Changes to a minibinder against ribosome-binding factor A

The starting design was a helical minibinder of 67 residues, modelled with its first two helices lying against the strands and adjoining loops of bacterial ribosome-binding factor A.

Target sequence: MSKRTEQVAELLRSTINQIIIKDFEAPKGTLVSVSEVTVAPDLKNATALVSIIPNNKIGSALEAIKKFTGHVQRELGSHISIKITPRINFELDERDLKYKAIDEALKN

Starting binder sequence: GELSEEEFEAALAAFLARHRSGPLLSGAVAKLERFVNDLREEGEPDRARVAQRFLDELRAERARRQQ

A model of the two together, with the target as the first chain:
């Protein structure tokens, strides 16, 4: 990522986590946050990697945060000074092999 | 498969690191308080004890900022 896309990614990561803490009702017994954001070179699309615990509740929590995307998109438009807000796509943070099997099931 | 205890602790440590020096500290404390309570209600006392340690650290950080 360029320096500009890195700065936008960090702003999005911080802002999305603020929105999650303020407005997102995670499924009972789950802890959900955004661990990383990457912004496409066109600055029109961004992927937010979601950290979810525990792993037996990843499916329901991931579904819930994906349904929350519209709220996030609206709040980003009103909270940050970027005139064109990237489209946000939530995906599971797959840094552990245990998460990979769950992620493959959810992509279908 | 379930997360190992090490993976569970690592995820909590990452949550702590994200919020301990950020503007969301009080909100993060509230979220972690709910999470610990939910674990206890669901009969997960070992995991709740682990999560409580991280909650205690976040609360200590919040207290230091009030000085």
């Amino acid at each position: 990522m360029s320096k500009r896309t890195e700065q936008v990614a960090e702003l999005l990561r911080s802002t999305i986590n603020q929105i999650i803490i303020k407005d997102f009702e995670a499924p009972k017994g789950t802890l959900v946050s955004v661990s990383e954001v990457t912004v496409a070179p066109d600055l029109k699309n961004a992927t937010a990697l979601v950290s979810i615990i525990p792993n037996n509740k990843i499916g329901s929590a991931l579904e819930a945060i994906k349904k929350f995307t519209g709220h996030v998109q609206r709040e980003l438009g009103s909270h940050i000074s970027i005139k064109i807000t990237p489209r946000i796509n939530f995906e599971l943070d797959e840094r552990d092999l245990k998460y990979k099997a769950i992620d493959e099931a959810l992509k279908n | 498969g379930e997360l190992s205890e090490e993976e569970f602790e690592a995820a909590l440590a990452a949550f702590l690191a994200r919020h301990r020096s950020g503007p969301l500290l009080s909100g993060a404390v509230a979220k972690l308080e709910r999470f610990v309570n939910d674990l206890r209600e669901e009969g997960e006392p070992d995991r709740a004890r682990v999560a409580q340690r991280f909650l205690d650290e976040l609360r200590a950080e919040r207290a230091r900022r009030q000085q």

On the binder's first helix, Phe8, Ala11 and Leu12 gathered around target Ile53, Phe15 rested on target Leu31, and Arg18 hydrogen-bonded to target Ser33. On its second helix, Leu24 and Lys31 met target Ile21, while Phe35 covered target Gly29, Thr30, Leu31 and Ile53. Further along, binder Asp38 hydrogen-bonded to the backbone of target Gly29, and binder Glu41 and Glu42 formed salt bridges with target Lys28 and Lys57, respectively.

All structures and effects described here are predictions from a model, with no experiment behind them. Below, residues belong to the binder unless marked as the target's.

1. The starting design received p.Glu7Arg, p.Phe35Leu and p.Glu42Arg, and the modelled interface deteriorated. The smaller Leu35 kept target Gly29 and Thr30 but no longer reached target Leu31 or Ile53. Arg42 put a positive charge beside target Lys57, where a salt bridge had been, and Arg7 gave up the contact with target Lys98. Lost hydrophobic cover and charge repulsion probably both contributed. The starting design remained the current lead.

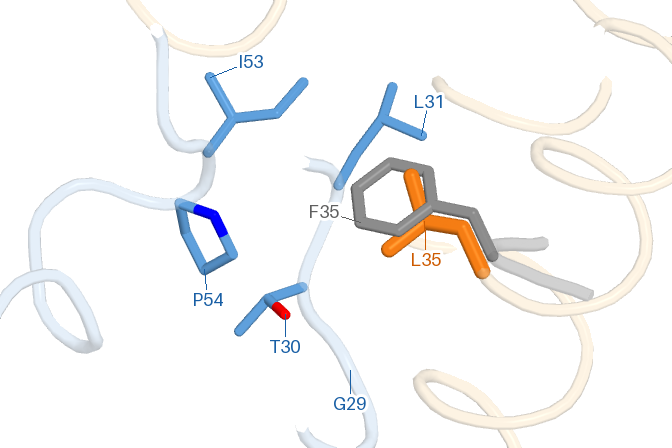
The p.Phe35Leu site, with the old side chain in gray, the new in orange, and target residues including Gly29, Leu31 and Ile53 in blue. These views use one predicted model apiece and draw its polar contacts as dashes; the discussion ignores those that don't recur across predictions.

2. Combining p.Ala11Gln, p.Phe35Ile and p.Glu41Arg was predicted to be very harmful. Ala11 and Phe35 had both touched target Ile53, and Glu41 had paired with target Lys28. The altered binder could not be placed reliably on the target, so there were no new contacts to explain the result. The changes were dropped.

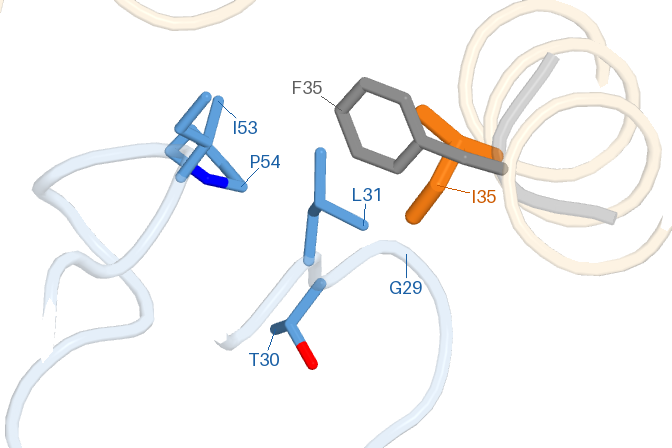
The p.Phe35Ile change beside target Gly29, Thr30, Leu31, Ile53 and Pro54.

3. The pair p.Glu2Pro and p.Ala14Arg was predicted to strengthen binding. Position 2, in the opening loop, made no lasting contact with either side chain. Ala14 on the first helix had made none either, but the long, positive Arg14 reached target Asp96 and formed a salt bridge. That bridge was the likelier source of the gain, although neither change was tried alone. This design became the current lead.

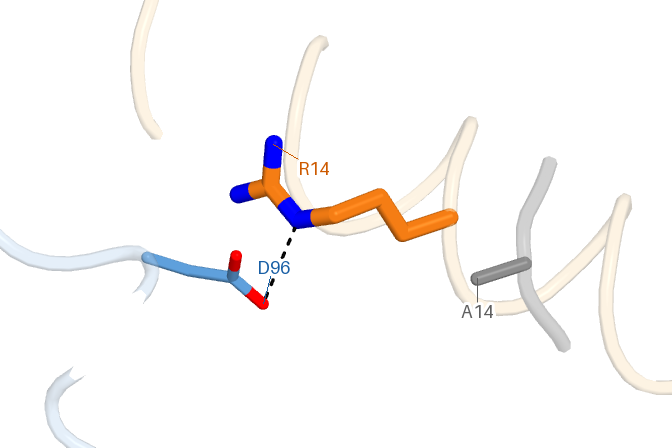
The p.Ala14Arg change and target Asp96.

4. With p.Leu3His, p.Phe8Met and p.Leu12Met, predicted binding stayed about level. His3 lost a faint contact with target Lys98. Met8 kept target Ile53 but let go of target Pro54, while Met12 kept target Ile53 and added target Leu31. Flexible, nonpolar methionine appeared to be an adequate substitute around this hydrophobic patch, but the changes were not carried forward.

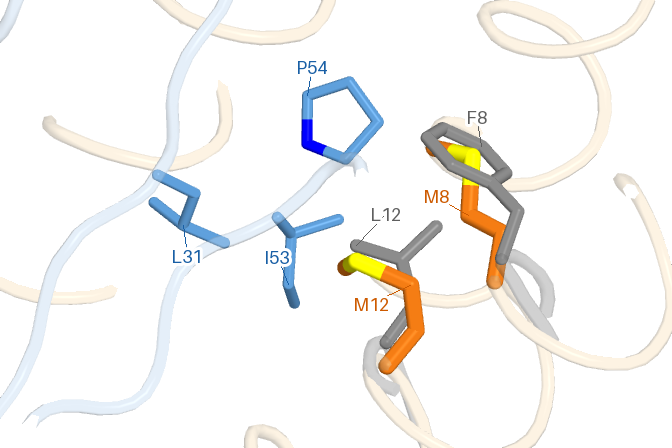
The p.Leu12Met and p.Phe8Met changes near target Leu31, Ile53 and Pro54.

5. After p.Asp38Pro and p.Arg47Ala, the modelled interface deteriorated sharply. Pro38 still lay against target Lys28 and Gly29 but lacked the aspartate's hydrogen bond to the target backbone. Ala47, on the third helix, lost light contacts with target Pro54 and Asn56, and the bridge from Glu42 to target Lys57 also disappeared. Proline may have distorted the second helix as well as removing a polar anchor. The current lead stood.

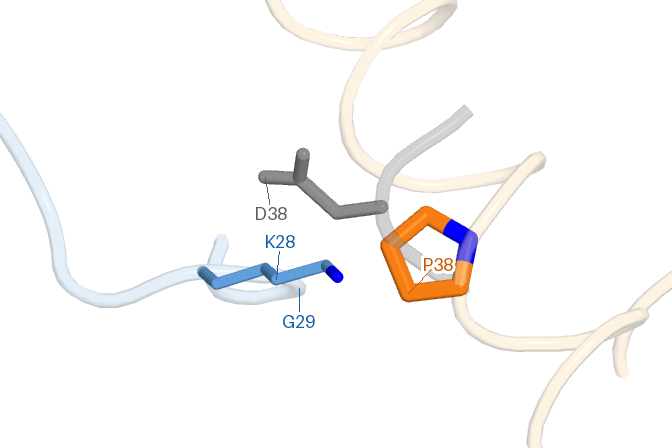
The p.Asp38Pro change against target Lys28 and Gly29.

6. Introducing p.Phe15Lys and p.Leu32Asn was predicted to weaken binding greatly. Phe15 had rested on target Leu31 and Ser33; Lys15 touched target Leu31 and Ile53 and hydrogen-bonded to target Ser33 and the backbone of target Ser51. Asn32, on the second helix, met target Leu31 more fully than leucine had, while Phe35 lost target Ile53. The new hydrogen bonds probably could not repay the cost of taking charged and polar groups out of water at a nonpolar surface. Neither change was kept.

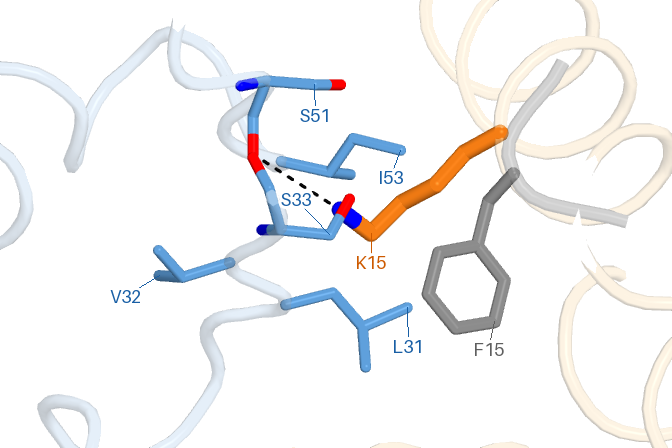
The p.Phe15Lys change among target Leu31, Val32, Ser33, Ser51 and Ile53.

7. The design carrying p.His19Ala and p.Glu41Arg had much weaker predicted binding and was set aside. Ala19 lost a marginal contact with target Ser33, and Arg41 found no partner to replace the salt bridge with target Lys28. Packing also lapsed between Phe8 and target Pro54, Arg14 and target Asp96, and Phe35 and target Ile53. Reversing the charge opposite a lysine was a plausible cause, though its share could not be separated.

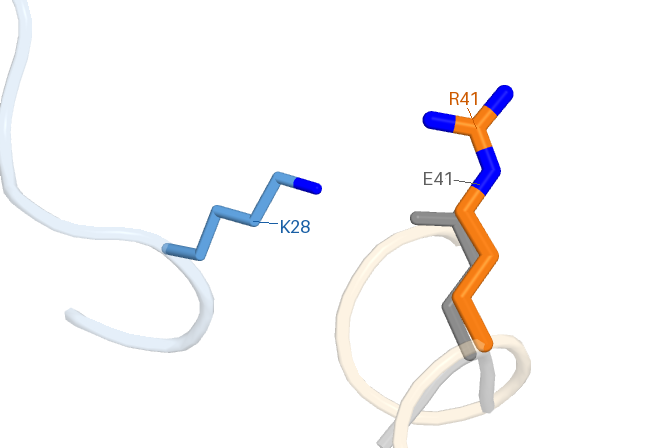
The p.Glu41Arg change with target Lys28.

8. Together, p.Ala11Val and p.Phe15Leu were predicted to be harmless, with no clear benefit. Val11 retained target Ile53 and added target Asp96; Leu15 retained target Leu31 and Ser33 and added target Ser51. The binder settled differently, with Arg18 gaining a salt bridge to target Glu10 but losing its hydrogen bond to target Ser51, and Arg14 approaching the like charge of target Arg95. Gains and losses seemed to cancel, and the current lead was unchanged.

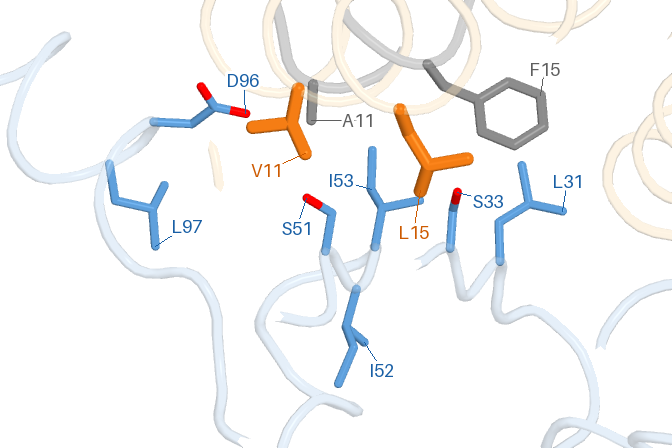
The p.Phe15Leu and p.Ala11Val changes with target residues including Leu31, Ser33, Ile53 and Asp96.

9. The changes p.Leu12Lys and p.Arg34Thr made the modelled interface deteriorate severely. Lys12 lost the leucine's contact with target Ile53, and Thr34 lost a glancing one with target Ala26. The binder moved, making new contacts elsewhere while Phe8 and Ala11 also came away from target Ile53. A charge at position 12 may have disrupted that whole hydrophobic cluster. The design was discarded.

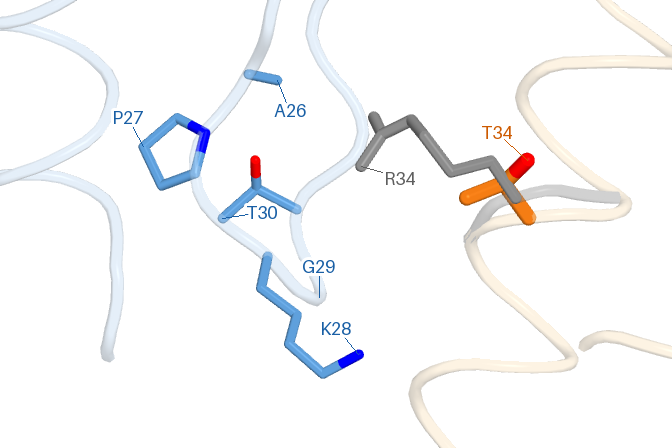
The p.Arg34Thr change beside the target stretch from Ala26 to Thr30.

10. Pairing p.Leu24Phe with p.Phe35Leu was predicted to be strongly harmful. Phe24 kept target Gln18 and Ile21 but lost target Asn17. In the current lead, Phe35 stretched from target Gly29, Thr30 and Leu31 across to target Ile53 and Pro54; Leu35 fell short of the latter pair. Arg18 also lost its hydrogen bond to target Ser51. Leucine seemed too small to span the site, and the pair was not retained.

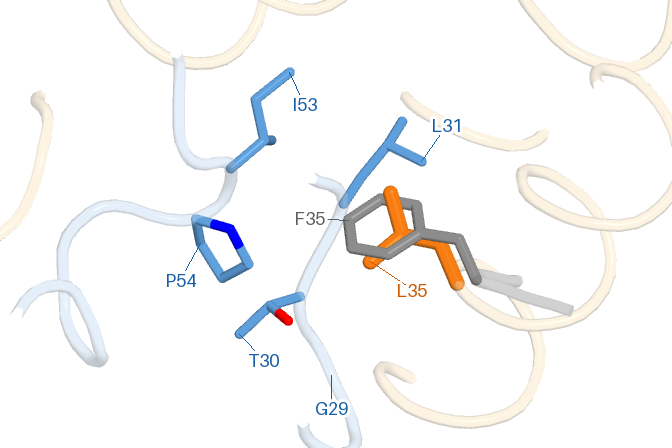
The p.Phe35Leu change facing target Gly29, Thr30, Leu31, Ile53 and Pro54.

11. When p.Leu12Phe accompanied p.Phe35Leu, predicted binding fell far below that of the current lead, which stayed in place. Phe12 touched target Ile53 just as leucine had. Leu35 again missed target Ile53 and Pro54, and Arg18 again lost its bond to target Ser51. The repeated pattern pointed toward position 35, and suggested that a ring on the first helix could not replace the one removed from the second.

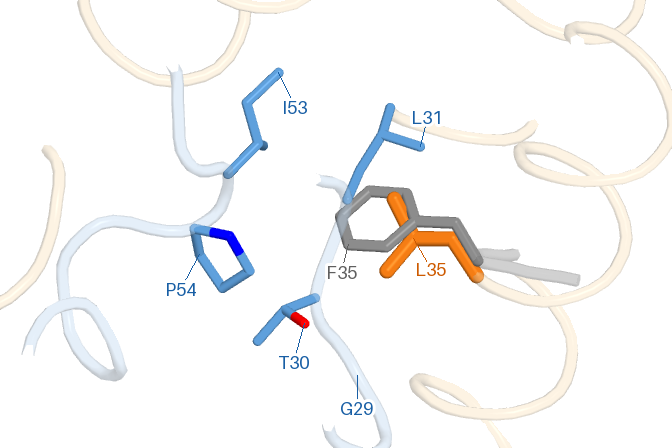
Target Gly29, Thr30, Leu31, Ile53 and Pro54 around the p.Phe35Leu change.

12. The combination of p.Leu12Ser, p.Glu42Gln and p.Arg47Trp was predicted to weaken binding. Small, polar Ser12 only grazed target Ile53, and Gln42 replaced the salt bridge to target Lys57 with a hydrogen bond. Trp47 leaned on target Pro54 more than arginine had, but Phe8 lost that residue. The tryptophan apparently did not offset thinner packing and a missing charge pair. None of these changes went forward.

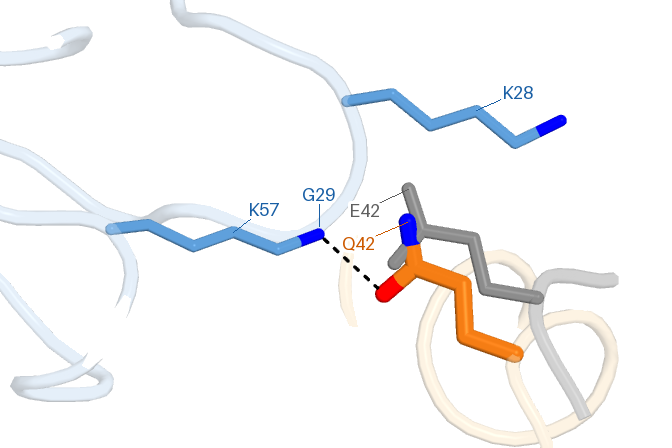
The p.Glu42Gln change near target Lys28, Gly29 and Lys57.

13. With p.Phe35Tyr and p.Glu41Lys, the modelled interface deteriorated greatly. Tyr35 touched the same target residues as phenylalanine, whereas Lys41 lost the salt bridge to target Lys28 and Phe8 left target Pro54. As in design 7, charge reversal was the most visible explanation, although a cost for burying the tyrosine hydroxyl could not be excluded. The current lead was retained.

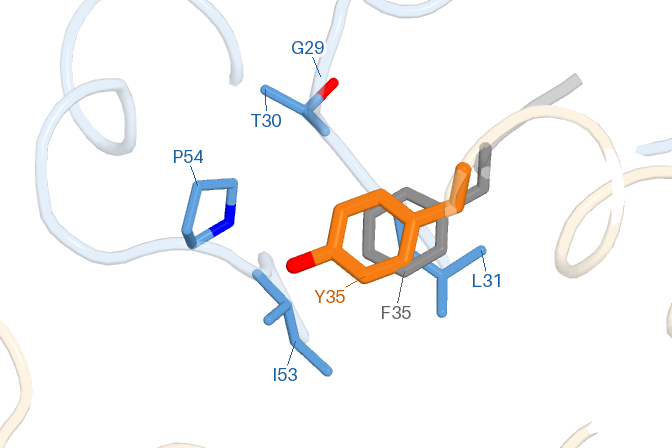
The p.Phe35Tyr change over target Gly29, Thr30, Leu31, Ile53 and Pro54.

14. Applying p.Leu3Tyr, p.Glu7Val and p.Phe15Ile left predicted binding essentially unchanged. Tyr3 met target Asn55 in place of a faint contact with target Lys98, and Val7 exchanged target Asn55 and Lys98 for target Tyr99. As the binder repositioned, Ile15 moved from target Leu31 and Ser33 to target Ser51, Ile52 and Ile53. Together with design 8, this suggested that position 15 could accommodate aliphatic side chains through a change in seating. The design was not adopted.

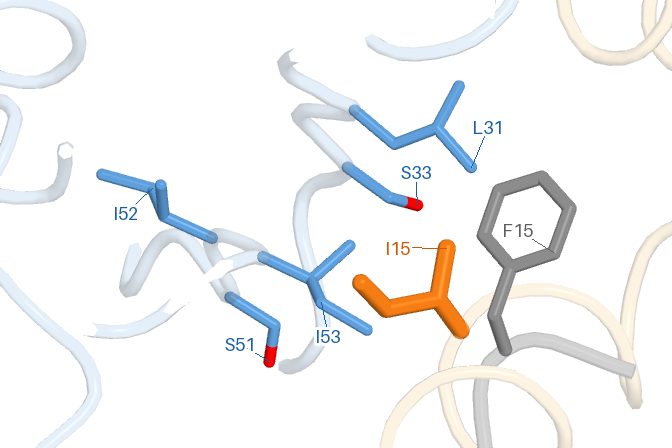
The p.Phe15Ile change with target Leu31, Ser33, Ser51, Ile52 and Ile53.

15. The pair p.Phe35Thr and p.Leu39Asp was predicted to be highly harmful and was dropped. Phe35 had spanned the patch around target Leu31 and Ile53, and Leu39 had brushed target Gly29. No dependable bound arrangement emerged, so the new contacts were unknown. Replacing both nonpolar residues with polar ones may have removed too much of the second helix's binding face.

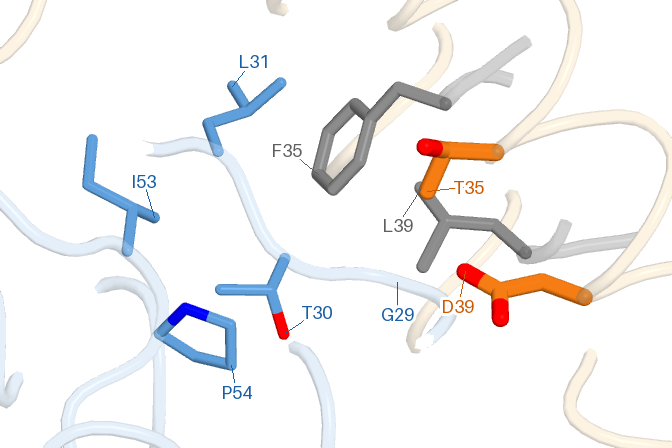
The p.Phe35Thr and p.Leu39Asp changes near target Gly29, Thr30, Leu31, Ile53 and Pro54.

16. After p.Leu3Trp and p.Pro23Asp, the modelled interface improved. Where Leu3 had only skimmed target Lys98, Trp3 lay across target Ile53, Pro54, Asn55 and Leu97. The backbones of Trp3 and Gly1 hydrogen-bonded to target Asn55, though Phe8 lost target Pro54. Asp23, in the loop between the first two helices, made slight contact with target Gln18 where proline had made none. The broad indole ring probably mattered more, by fastening the opening loop to the target. Both changes entered the current lead.

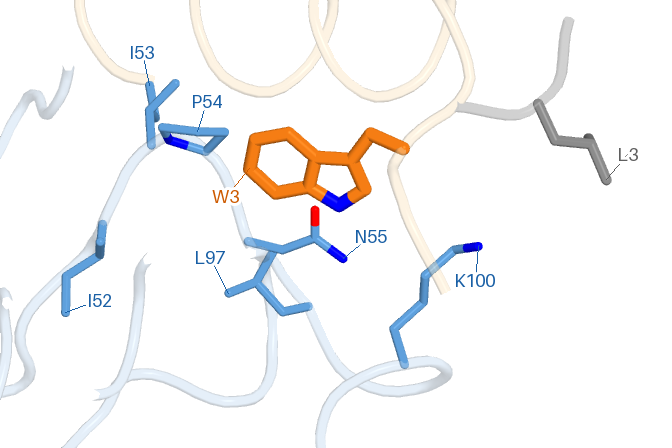
The p.Leu3Trp change, with the old binder overlaid on the new pose, near target residues including Ile53, Pro54, Asn55 and Leu97.

17. Combining p.His19Asn, p.Ala28Phe and p.Pro45Glu was predicted to be helpful. Asn19 traded the histidine's contact with target Ile21 for a hydrogen bond to target Ser33. On the second helix, Ala28 had scarcely reached target Ile21, whereas Phe28 covered target Asn17, Ile21 and Ser33. Position 45 stayed out of contact. Elsewhere, Glu7 gained a salt bridge to target Lys100, while Arg18 lost its bond to target Ser33 and Leu24 left target Ile21. Phe28 and Asn19 may have worked together, one filling space and the other satisfying a hydroxyl. With all three changes, this design became the current lead.

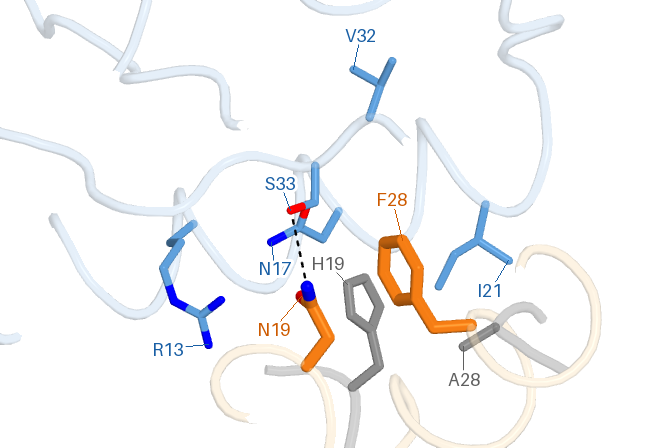
The p.Ala28Phe and p.His19Asn changes among target Arg13, Asn17, Ile21, Val32 and Ser33.

18. Introducing p.Arg18Ser and p.Phe35Asn was predicted to weaken binding severely. Ser18 hydrogen-bonded to the backbone of target Ser35 but lost the arginine's bond to target Ser51. Asn35 bonded to the backbone of target Thr30 while abandoning target Leu31 and Ile53. The binder shifted, and its opening loop lost backbone hydrogen bonds to target Asn55 and Lys100. New polar contacts again seemed a poor exchange for hydrophobic cover, and the current lead stood.

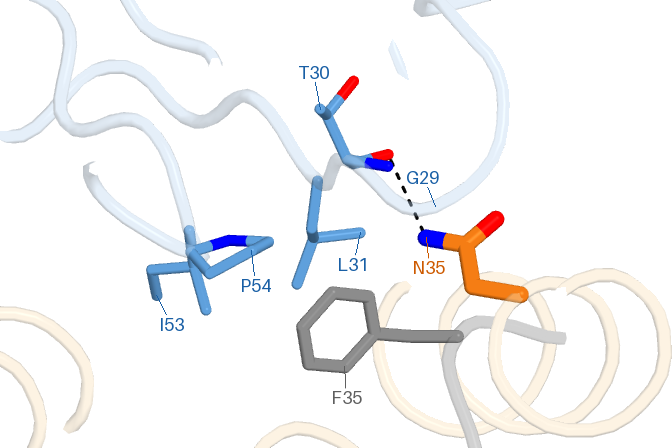
The p.Phe35Asn change beside target Gly29, Thr30, Leu31, Ile53 and Pro54.

19. With p.Phe15Trp, p.Asp38Pro and p.Glu42Ser, the modelled interface deteriorated steeply. Trp15 kept target Leu31 and hydrogen-bonded to target Ser33, but lost the phenylalanine's contacts with target Val32, Ser51 and Ile53. Pro38 gave up target Gly29, and Ser42 lost the salt bridge to target Lys57. The bridge from Glu7 to target Lys100 also went. Each change removed something, so the damage may have been shared. None was kept.

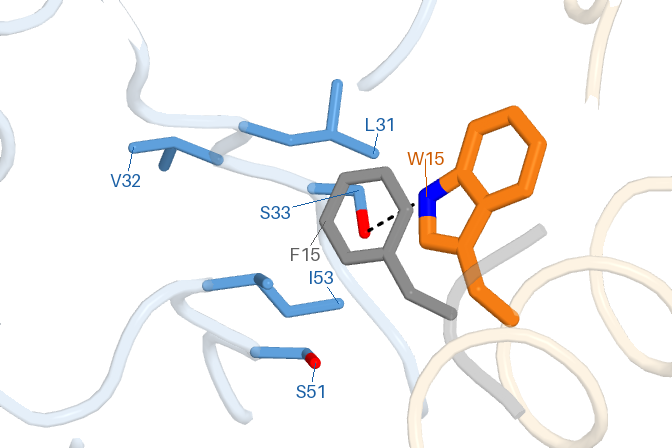
The p.Phe15Trp change against target Leu31, Val32, Ser33, Ser51 and Ile53.

The best overall was design 17, which carried p.Glu2Pro, p.Leu3Trp, p.Ala14Arg, p.His19Asn, p.Pro23Asp, p.Ala28Phe and p.Pro45Glu. Its interface was modelled with confidence, and its predicted binding was far better than that of the starting design.

Final binder sequence: GPWSEEEFEAALARFLARNRSGDLLSGFVAKLERFVNDLREEGEEDRARVAQRFLDELRAERARRQQ

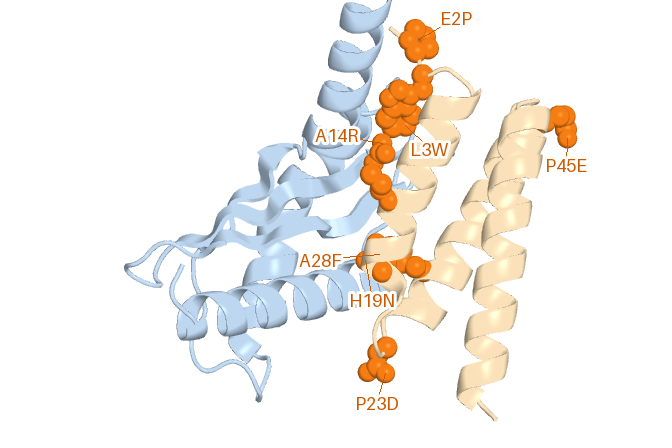
The whole final complex, with the target in pale blue, the binder in pale orange and side chains that differ from the start as orange spheres.

The predictions favored a hydrophobic centre over target Leu31 and Ile53, with phenylalanine at binder position 35. Every design that replaced it fared worse, although each also carried other changes. Positions 8, 12 and 15 suited nonpolar side chains but allowed more variety: designs with methionine at 8 and 12, or leucine or isoleucine at 15, held level.

Around that centre, the favored designs extended side chains toward target surface that had been little used. They placed tryptophan at position 3 against target Ile53 to Asn55, arginine at 14 opposite target Asp96, and phenylalanine at 28 against target Asn17 and Ile21, alongside asparagine at 19 for target Ser33. These arrived in combinations, so their individual credit remained an inference.

The predictions also favored an acidic end to the second helix, with Asp38 bonding to the backbone of target Gly29, and Glu41 and Glu42 facing target Lys28 and Lys57. They argued against positive charge at 41 or 42, proline at 38, lysine or serine at 12, lysine at 15, and any exchange of the ring at 35 for a smaller or more polar side chain.